# Minibinder designs against a DUF86 domain protein

The surface covered by the binder is a greasy patch with charged residues around it, built from helices and a neighboring loop. It belongs to a DUF86 domain-containing protein from the Parcubacteria group; DUF stands for "domain of unknown function". The binder is a 68-residue minibinder made of helices and loops.

Target sequence: MKTEIIEKKLEQIKVLLKELKGLLAKPFSLQGFGMIIIRAAERDFQLVVDTASDINMVIVAEKTGKIPENYWRAFSDLEELGIFDEKVLKQLIQASRLRNVLVHDYDFEEDFERFFNSAKFLLPAFDQYVKIIIKYINK

Starting binder sequence: QDFNYSEKEMVDALATLVRTLLRAGGVKDEEEAAKVVKKEVKEALKGDPKMTEEVIDSLMEKALEKLR

Modelled complex:
């Protein structure tokens, strides 16, 4: 039923991931335009996580009949569905935590290199997320 | 080297920043997103002798053309 909504959001994630991979392709730098690249990457990363969380909310609501209380719990709620392996799910939860740091932590300017390295490390988990959700909705 | 980015890379980055800001919401249109991005760029590059306001404005204009 809500497969069209999920498919549209998955296409959004694919576009954002392609952009984010491009932004993180060069070595980390805060010199010159490098700060602008990092700012763009932070916004792209936040959108990837938020769009995936929207998908998670739809799936959990359909499966359980209940709307999850918050965005970050939606990844944990998917664990009960058994569609992700433990490693992928752990990395997706890490990504949700990193997203929360970007939104709430005033010190994120001092953490630019940590963000860069963490986001780059976590990108493959979102490639897997997309594949797994596609399989899930096509059952 | 302080400036390892080509004009194309800078234009592409600005276009991405505007597009992602539009997707995130909080701005009503492309013009408002461009103003926000340009203000951030001018502040971040303040004191850079090669990144004058005219250069930044030119890069942003090209970025907006790319989005269309």
């Amino acid at each position: 039923m809500k497969t069209e909504i999920i498919e549209k959001k998955l296409e959004q994630i694919k576009v954002l991931l392609k952009e984010l991979k491009g932004l993180l392709a060069k070595p980390f730098s805060l010199q010159g335009f490098g700060m602008i690249i990092i700012r763009a990457a932070e916004r792209d990363f936040q959108l990837v996580v938020d769009t995936a969380s929207d998908i998670n909310m739809v799936i959990v609501a359909e499966k359980t009949g209940k709307i999850p209380e918050n965005y970050w719990r939606a990844f944990s709620d998917l664990e009960e569905l058994g569609i992700f392996d433990e490693k992928v799910l752990k990395q997706l939860i890490q990504a949700s935590r990193l997203r929360n740091v970007l939104v709430h932590d005033y010190d994120f300017e001092e953490d630019f290199e940590r963000f860069f390295n963490s986001a780059k490390f976590l990108l493959p988990a979102f490639d897997q997320y997309v594949k797994i959700i596609i399989k899930y909705i096509n059952k | 080297q302080d400036f390892n980015y080509s004009e194309k890379e800078m234009v592409d980055a600005l276009a991405t920043l505007v597009r992602t800001l539009l997707r995130a919401g909080g701005v009503k249109d492309e013009e408002e997103a461009a103003k926000v991005v340009k203000k951030e760029v001018k502040e971040a590059l303040k004191g850079d002798p090669k990144m004058t306001e005219e250069v930044i404005d030119s890069l942003m204009e090209k970025a907006l053309e790319k989005l269309r």

On the target, F33, I36 and I37 form the oily center, with G32 and G34 beside them. K26 lies on the loop side. Further along the helices come A40, R43 and L47, with E19 nearby. The starting binder reached this surface mostly through its N-terminal loop and helix 1: Y5, M10, A13 and L14 covered the center, while E9 and R19 formed salt bridges with target K26 and E19. V41 and L45 of helix 2 added contacts at I36, G32 and F33.

Structures and outcomes alike were computed from models and interface scores; nothing here was measured in an experiment. Each design was compared with the parent sequence, meaning the best design up to that point.

## N4→E, A13→Y, A44→M

For the variant N4→E, A13→Y, A44→M, predicted target affinity versus the parent sequence was much lower. In the parent, the backbone of loop residue N4 hydrogen-bonded to target K26, A13 in helix 1 sat against I37, and A44 in helix 2 made only slight contact with I36. The model could not place the new design reliably, so its contacts are unknown. Tyrosine is far larger than alanine and may not have fitted at position 13, but the three mutations were not separated. The parent sequence was kept.

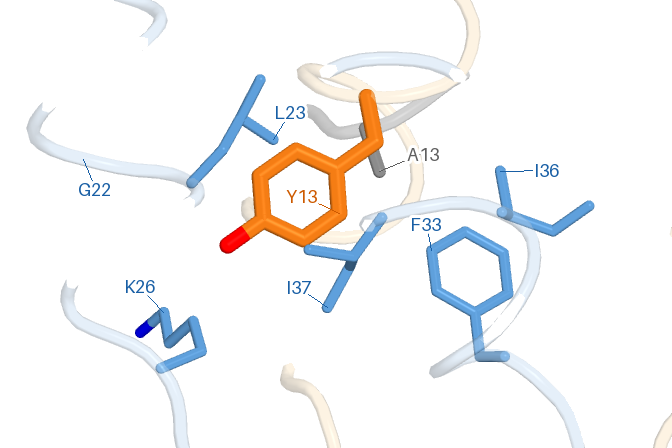
Binder A13→Y near target residues L23, F33, I36 and I37, with the old side chain in gray, the new one in orange and the target in blue. Here and below, any dashes link polar atoms that lie close in one sampled model; the text follows the consensus of the predictions, so the two can differ.

## F3→L, M10→Y, A13→L

The mutations F3→L, M10→Y and A13→L are worth a look, because together they were predicted to impair binding to the target severely. F3, in the loop, had no lasting target contact to lose. M10 had covered target F33 and A13 had touched I37, both from helix 1. No dependable pose came out for the new design. Added bulk at position 13 is again a possible reason, though M10→Y changed at the same time. The parent sequence stayed in place.

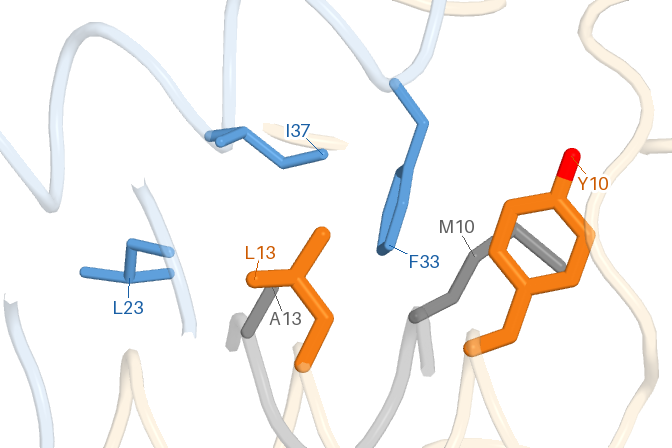
Binder M10→Y and A13→L beside target residues L23, F33 and I37.

## F3→D, T20→S, A44→E

F3→D, T20→S and A44→E in the binder: likely a better binder than the parent sequence. D3 in the loop, like F3 before it, had no steady target contact. In helix 1, S20 kept its contact with target R43 but lost the one with L47, and L17 also let go of R43. In helix 2, E44 now lay against M35 and I36, where A44 had hardly reached. That longer side chain may have helped, but the gain cannot be assigned to one mutation. This design became the new parent sequence.

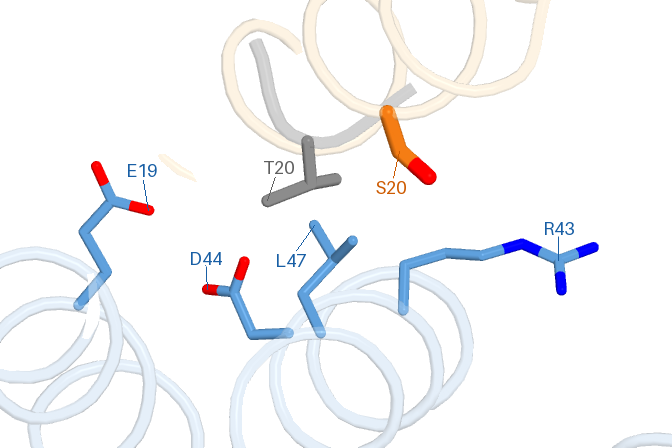
Binder T20→S near target residues R43 and L47.

## E9→M, M10→V, R19→K

For the variant E9→M, M10→V, R19→K, predicted target affinity versus the parent sequence was lower. All three positions are in helix 1. M9 still lay against target K26 but, being uncharged, lost the salt bridge that E9 had made. V10 stayed on F33, and K19 kept the salt bridge with E19. Y5 gained a hydrogen bond to the backbone of S29, and A13 and L14 moved onto I36, while L14 lost F33 and E44 lost I36. The missing charge pair at K26 is a plausible cause, not an isolated one. The parent sequence was retained.

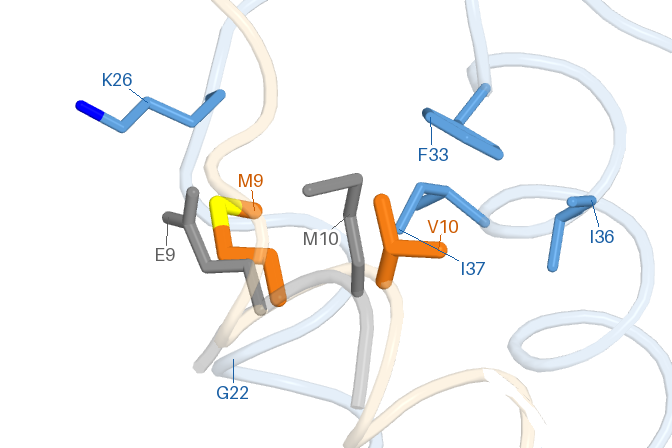
Binder E9→M and M10→V near target residues K26, F33, I36 and I37.

## A13→W

A13→W is worth a look, because it was predicted to impair binding to the target severely. A13 faces the target from helix 1 and touched I37 in the parent sequence. With tryptophan there, the model no longer gave a trustworthy pose. As the only mutation, it ties the loss to this position: the likely reason is that the space filled by a small alanine cannot take a large ring system. The parent sequence did not change.

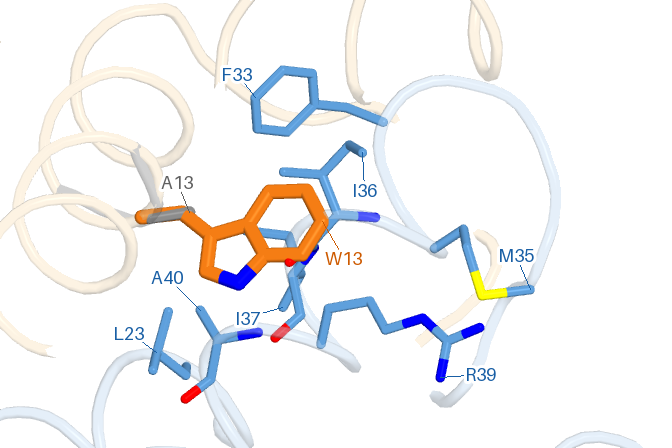
Binder A13→W, with the variant laid onto the earlier design's pose, near target residues F33, I36, I37 and A40.

## M10→F

M10→F in the binder: likely a much poorer binder than the parent sequence. M10, in helix 1, had rested on target F33. Phenylalanine is also hydrophobic, and an aromatic ring facing another might look like a natural match, yet no reliable pose was found. The known contacts do not explain so large a drop. The parent sequence was carried on unchanged.

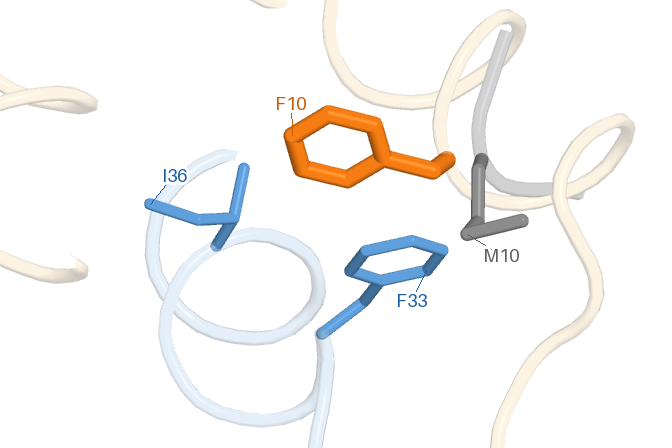
Binder M10→F near target residues F33 and I36.

## L14→K

For the variant L14→K, predicted target affinity versus the parent sequence was much lower. L14 is in helix 1 and lay against target F33, oil against oil. The lysine design had no dependable pose. The probable reason is that a positive charge is costly to bury against an aromatic, nonpolar side chain. The parent sequence was kept.

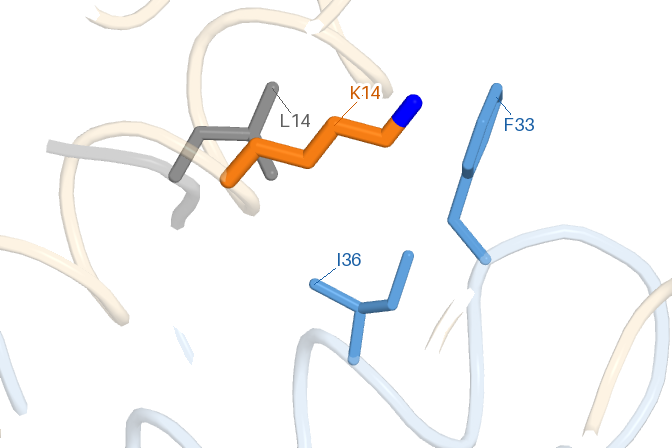
Binder L14→K near target residues F33 and I36.

## T16→I

T16→I is worth a look, because it was predicted to improve binding to the target by a wide margin. T16, in helix 1, had touched only A40. I16 kept that contact and added L23, E19 and D44 on the target. Nearby, binder R19 gained a salt bridge with target D44 while keeping the one with E19. Isoleucine is larger and more hydrophobic than threonine, which probably let it cover more of this surface. This design became the parent sequence.

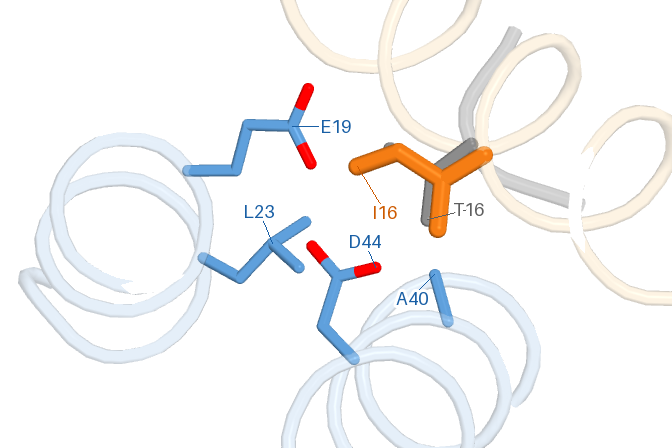
Binder T16→I among target residues E19, L23, A40 and D44.

## Y5→D, M10→W, R23→V

Y5→D, M10→W and R23→V in the binder: likely a poorer binder than the parent sequence. Y5, in the loop, had covered target K26, F33, G34 and I37; D5 held none of them steadily. W10 stayed on F33, and V23, in helix 1, only grazed L47, which R23 had covered. The backbone bond from N4 to K26 and the contact of D2 with G32 also disappeared, though V41 gained F33. Replacing a large aromatic side chain with a small charged one probably cost the most, but the mutations came together. The parent sequence stood.

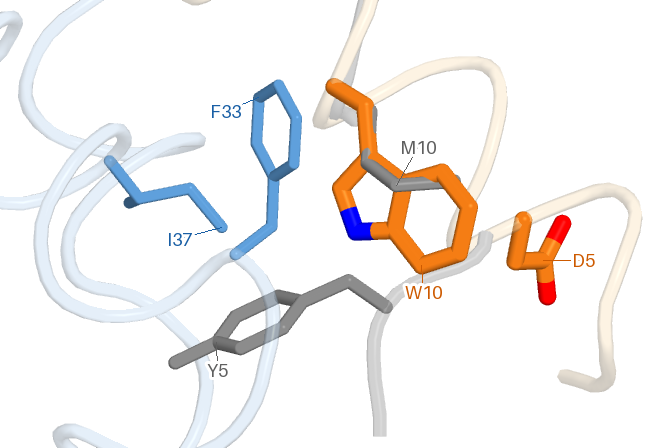
Binder Y5→D and M10→W near target residues F33 and I37, with the old binder laid onto the new pose.

## R19→S

For the variant R19→S, predicted target affinity versus the parent sequence was lower. From helix 1, R19 had formed salt bridges with target E19 and D44. S19, short and uncharged, made only faint contact with E19. L17 gained R43 and L45 gained I36, while A13 lost I37. Losing the positive charge between two acidic residues is the likeliest reason. The parent sequence was retained.

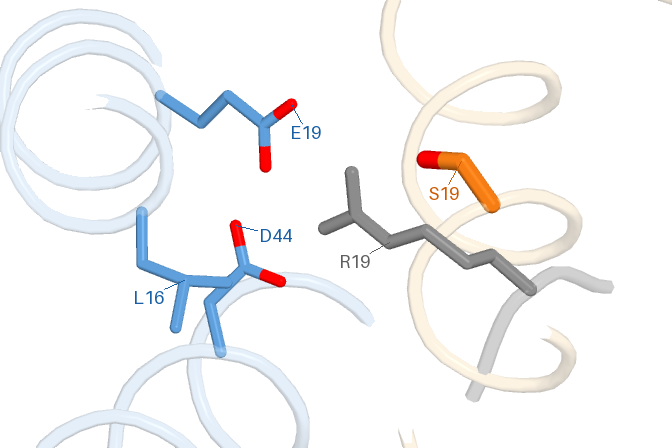
Binder R19→S near target residues E19 and D44.

## L17→E

L17→E is worth a look, because it was predicted to impair binding to the target severely. L17, in helix 1, had lain on target R39 and A40. E17 kept both, added R43 with a salt bridge, and hydrogen-bonded to the backbone of A40. Binder E44 also paired with target R39. Against these gains, D2 lost G32 and I16 lost D44. The contacts alone would not predict such a drop; the cost of burying a charge where leucine had been is one possible reason. The parent sequence was not replaced.

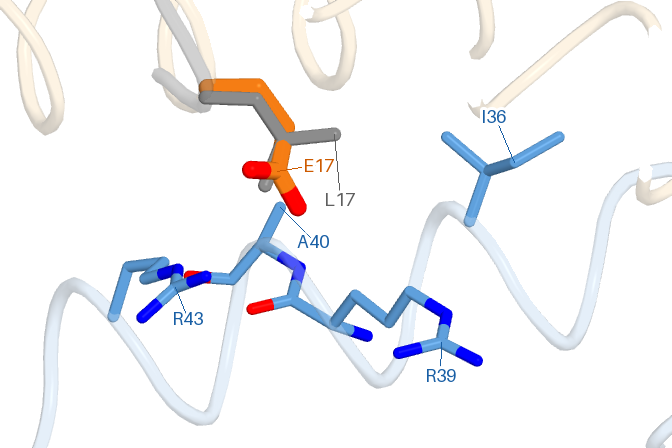
Binder L17→E near target residues I36, R39, A40 and R43.

## M10→N, I16→L, L17→Q

M10→N, I16→L and L17→Q in the binder: likely a much poorer binder than the parent sequence. These helix 1 residues had covered F33 (M10), the group E19, L23, A40 and D44 (I16), and R39 with A40 (L17). The new design had no pose worth trusting. Two of the mutations put polar side chains where hydrophobic ones had been, which may have weakened the interface, but no single one can be blamed. The parent sequence was kept.

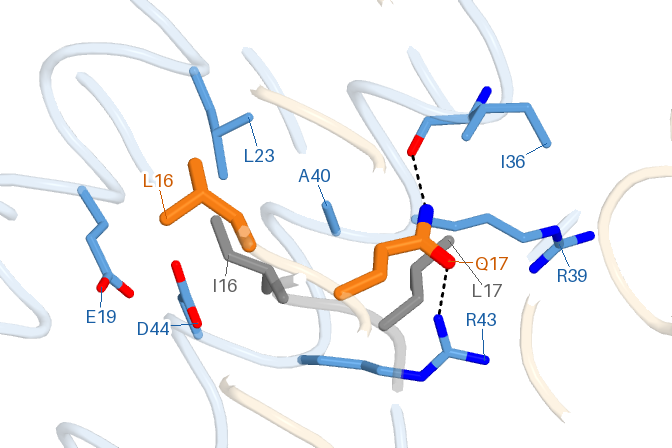
Binder I16→L and L17→Q near target residues E19, L23, R39, A40 and D44.

## D2→N, N4→P, M10→Q

For the variant D2→N, N4→P, M10→Q, predicted target affinity versus the parent sequence was higher. In the loop, N2 had weaker contact with G32 than D2, while P4 kept the backbone hydrogen bond to K26 and added contact with Q31. Q10, in helix 1, stayed on F33. The unmutated D3 settled onto G32 and F33, and its side chain hydrogen-bonded to the backbone of F33. Those new D3 contacts may account for much of the gain, though the three mutations were not tested apart. This design became the parent sequence.

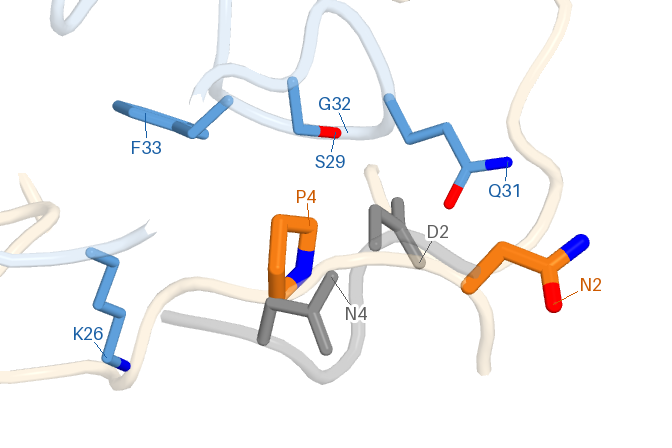
Binder D2→N and N4→P near target residues K26, Q31, G32 and F33.

## E9→D, A33→G, M51→Y

E9→D, A33→G and M51→Y are worth a look, because together they were not predicted to move binding to the target noticeably. D9 kept the salt bridge with K26 but, being shorter, lost the packing against it. Position 33, in helix 2, had no steady target contact before or after. Y51, in a loop, covered F33 as M51 had. Y5 lost F33, while A13 and L45 gained I36. Keeping the negative charge at position 9 fits the small net effect. With no gain, the parent sequence was retained.

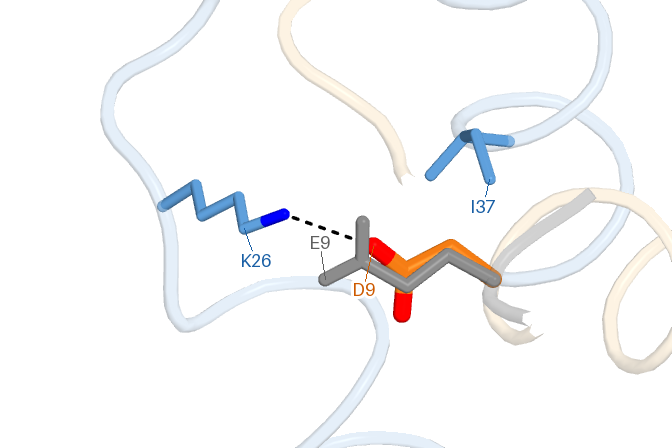
Binder E9→D near target residues K26 and I37.

## D3→A

D3→A in the binder: likely a poorer binder than the parent sequence. D3, in the loop, had packed on G32 and F33 and hydrogen-bonded to the backbone of F33. A3 lost all of this and only brushed K26. P4 also lost Q31 and L59 lost F33, while N2 gained a hydrogen bond to Q31. Alanine's side chain cannot hydrogen-bond, which probably explains part of the loss. The parent sequence stayed.

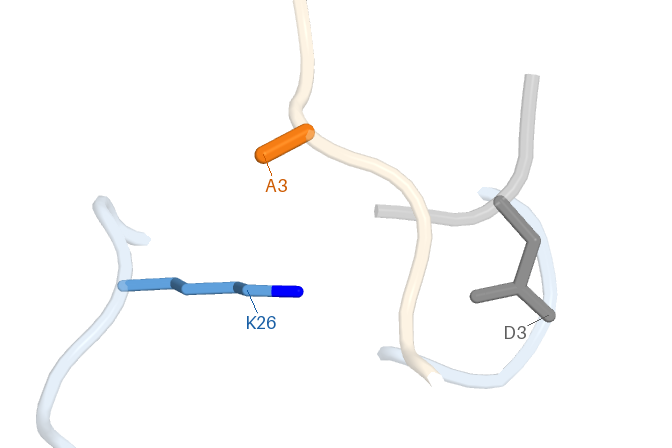
Binder D3→A near target residue K26, with the old binder laid onto the new pose.

## A13→L, L14→I, S20→P

For the variant A13→L, L14→I, S20→P, predicted target affinity versus the parent sequence was much lower. L13 still touched I37 and I14 still covered F33, but P20 moved from R43 to L47. P4 lost both its backbone bond to K26 and its contact with Q31, and Y5 lost K26. Binder E44 gained a salt bridge with target R39. Proline fits poorly inside a helix and may have disturbed helix 1, though the larger residue at position 13 could also matter. The parent sequence was kept.

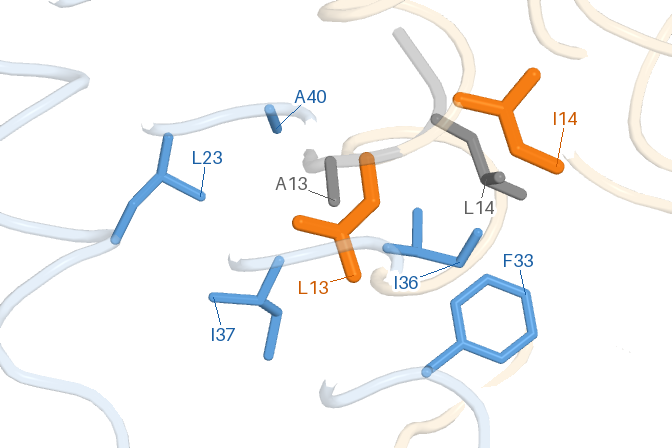
Binder A13→L and L14→I near target residues L23, F33, I36, I37 and A40.

## Y5→V, E9→Y, R19→V

Y5→V, E9→Y and R19→V are worth a look, because together they were predicted to impair binding to the target severely. Y5 had covered K26, F33, G34 and I37; E9 had paired with K26; and R19 had paired with target E19 and D44. The changed design could not be placed with confidence. Two charged partners vanished at once, a likely contributor, although the loss of Y5 is mixed in. The parent sequence did not change.

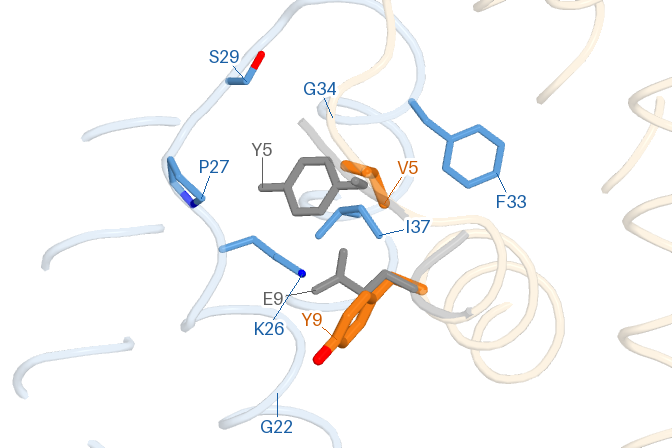
Binder Y5→V and E9→Y near target residues K26, F33, G34 and I37.

## D3→F, Q10→M, R23→E

D3→F, Q10→M and R23→E in the binder: likely a poorer binder than the parent sequence. F3 turned to K26 and P27, giving up G32, F33 and the hydrogen bond. M10 stayed on F33, as Q10 had, while E23 barely met L47. P4 lost Q31, and both V41 and L59 lost F33. Losing the polar D3 side chain is a reasonable suspect, but R23→E may have contributed. The parent sequence was retained.

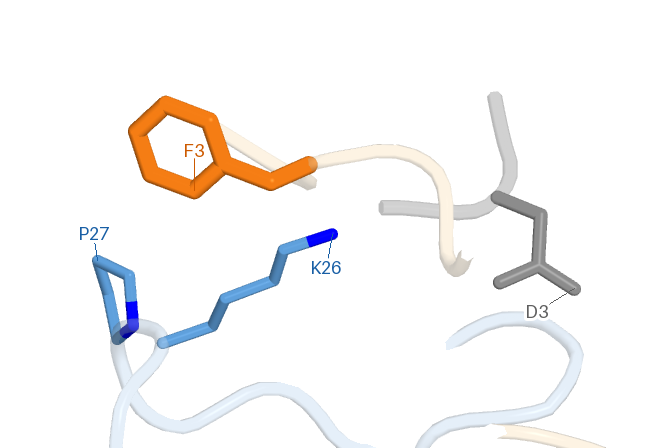
Binder D3→F near target residues K26 and P27, with the old binder laid onto the new pose.

## D3→N, L14→I, E44→D

For the variant D3→N, L14→I, E44→D, predicted target affinity versus the parent sequence was lower. N3 kept G32 and the hydrogen bond to the backbone of F33 but no longer packed on F33. I14 stayed on F33. D44 remained on M35 and I36 and gained a salt bridge with R39, and L45 gained I36. However, P4 lost K26 and Q31, and V41 lost F33. The weakened loop contacts may matter, but the contacts do not show which mutation caused the drop. The parent sequence was kept.

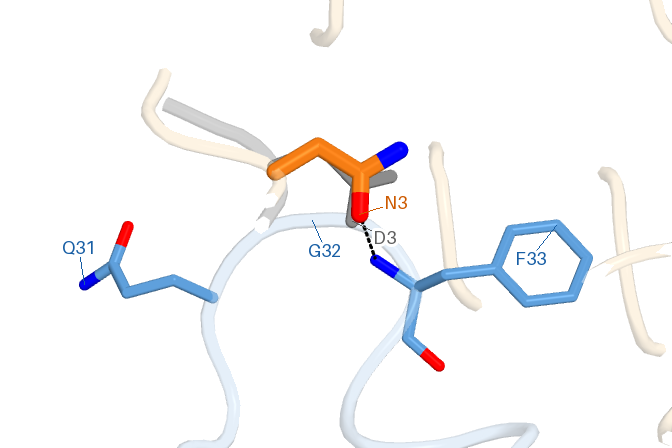
Binder D3→N near target residues Q31, G32 and F33.

## The best design

The best design overall was the one reached with D2→N, N4→P and M10→Q, which also carried F3→D, T20→S, A44→E and T16→I. It was predicted to bind far better than the starting design, and its modelled interface was confident.

Final binder sequence: QNDPYSEKEQVDALAILVRSLLRAGGVKDEEEAAKVVKKEVKEELKGDPKMTEEVIDSLMEKALEKLR

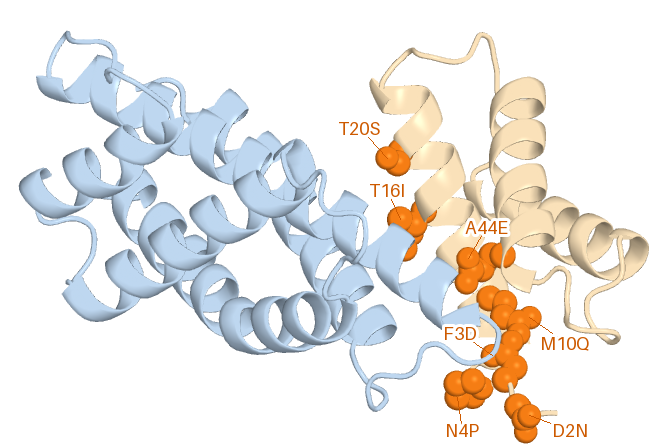
The whole final complex, with the target in pale blue, the binder in pale orange, and the side chains that differ from the start as orange spheres.

## What this target wants from a binder

The predictions favor a helix 1 that is small, oily or charged at specific places. Position 13 should stay alanine: tryptophan alone was very costly, and tyrosine and leucine appeared only in designs that fared much worse. Position 14 should be hydrophobic against F33. Leucine is the safe choice, since lysine failed badly in the predictions and isoleucine was never tested alone. Position 16 favors isoleucine, which gave the clearest single gain by covering L23, A40 and their neighbors. Position 17 favors leucine over glutamate, even though glutamate found new polar partners.

Charge matters at the edges. Arginine at 19 suits target E19 and D44, and a negative residue at 9 suits K26; aspartate seemed to serve about as well as glutamate there. In the loop, aspartate at 3 is favored for its reach to G32 and F33, and Y5 is best left alone, though its replacements always came with other mutations.

Position 10 is harder to read. Glutamine was part of a better design and phenylalanine alone was very poor, so contact with F33 is not a sufficient guide. R23 and E44 look worth keeping, on weaker evidence. Above all, the predictions advise against bulk at 13, charge at 14 or 17, and loss of the charge at 19. A new contact on its own is no promise of a better design.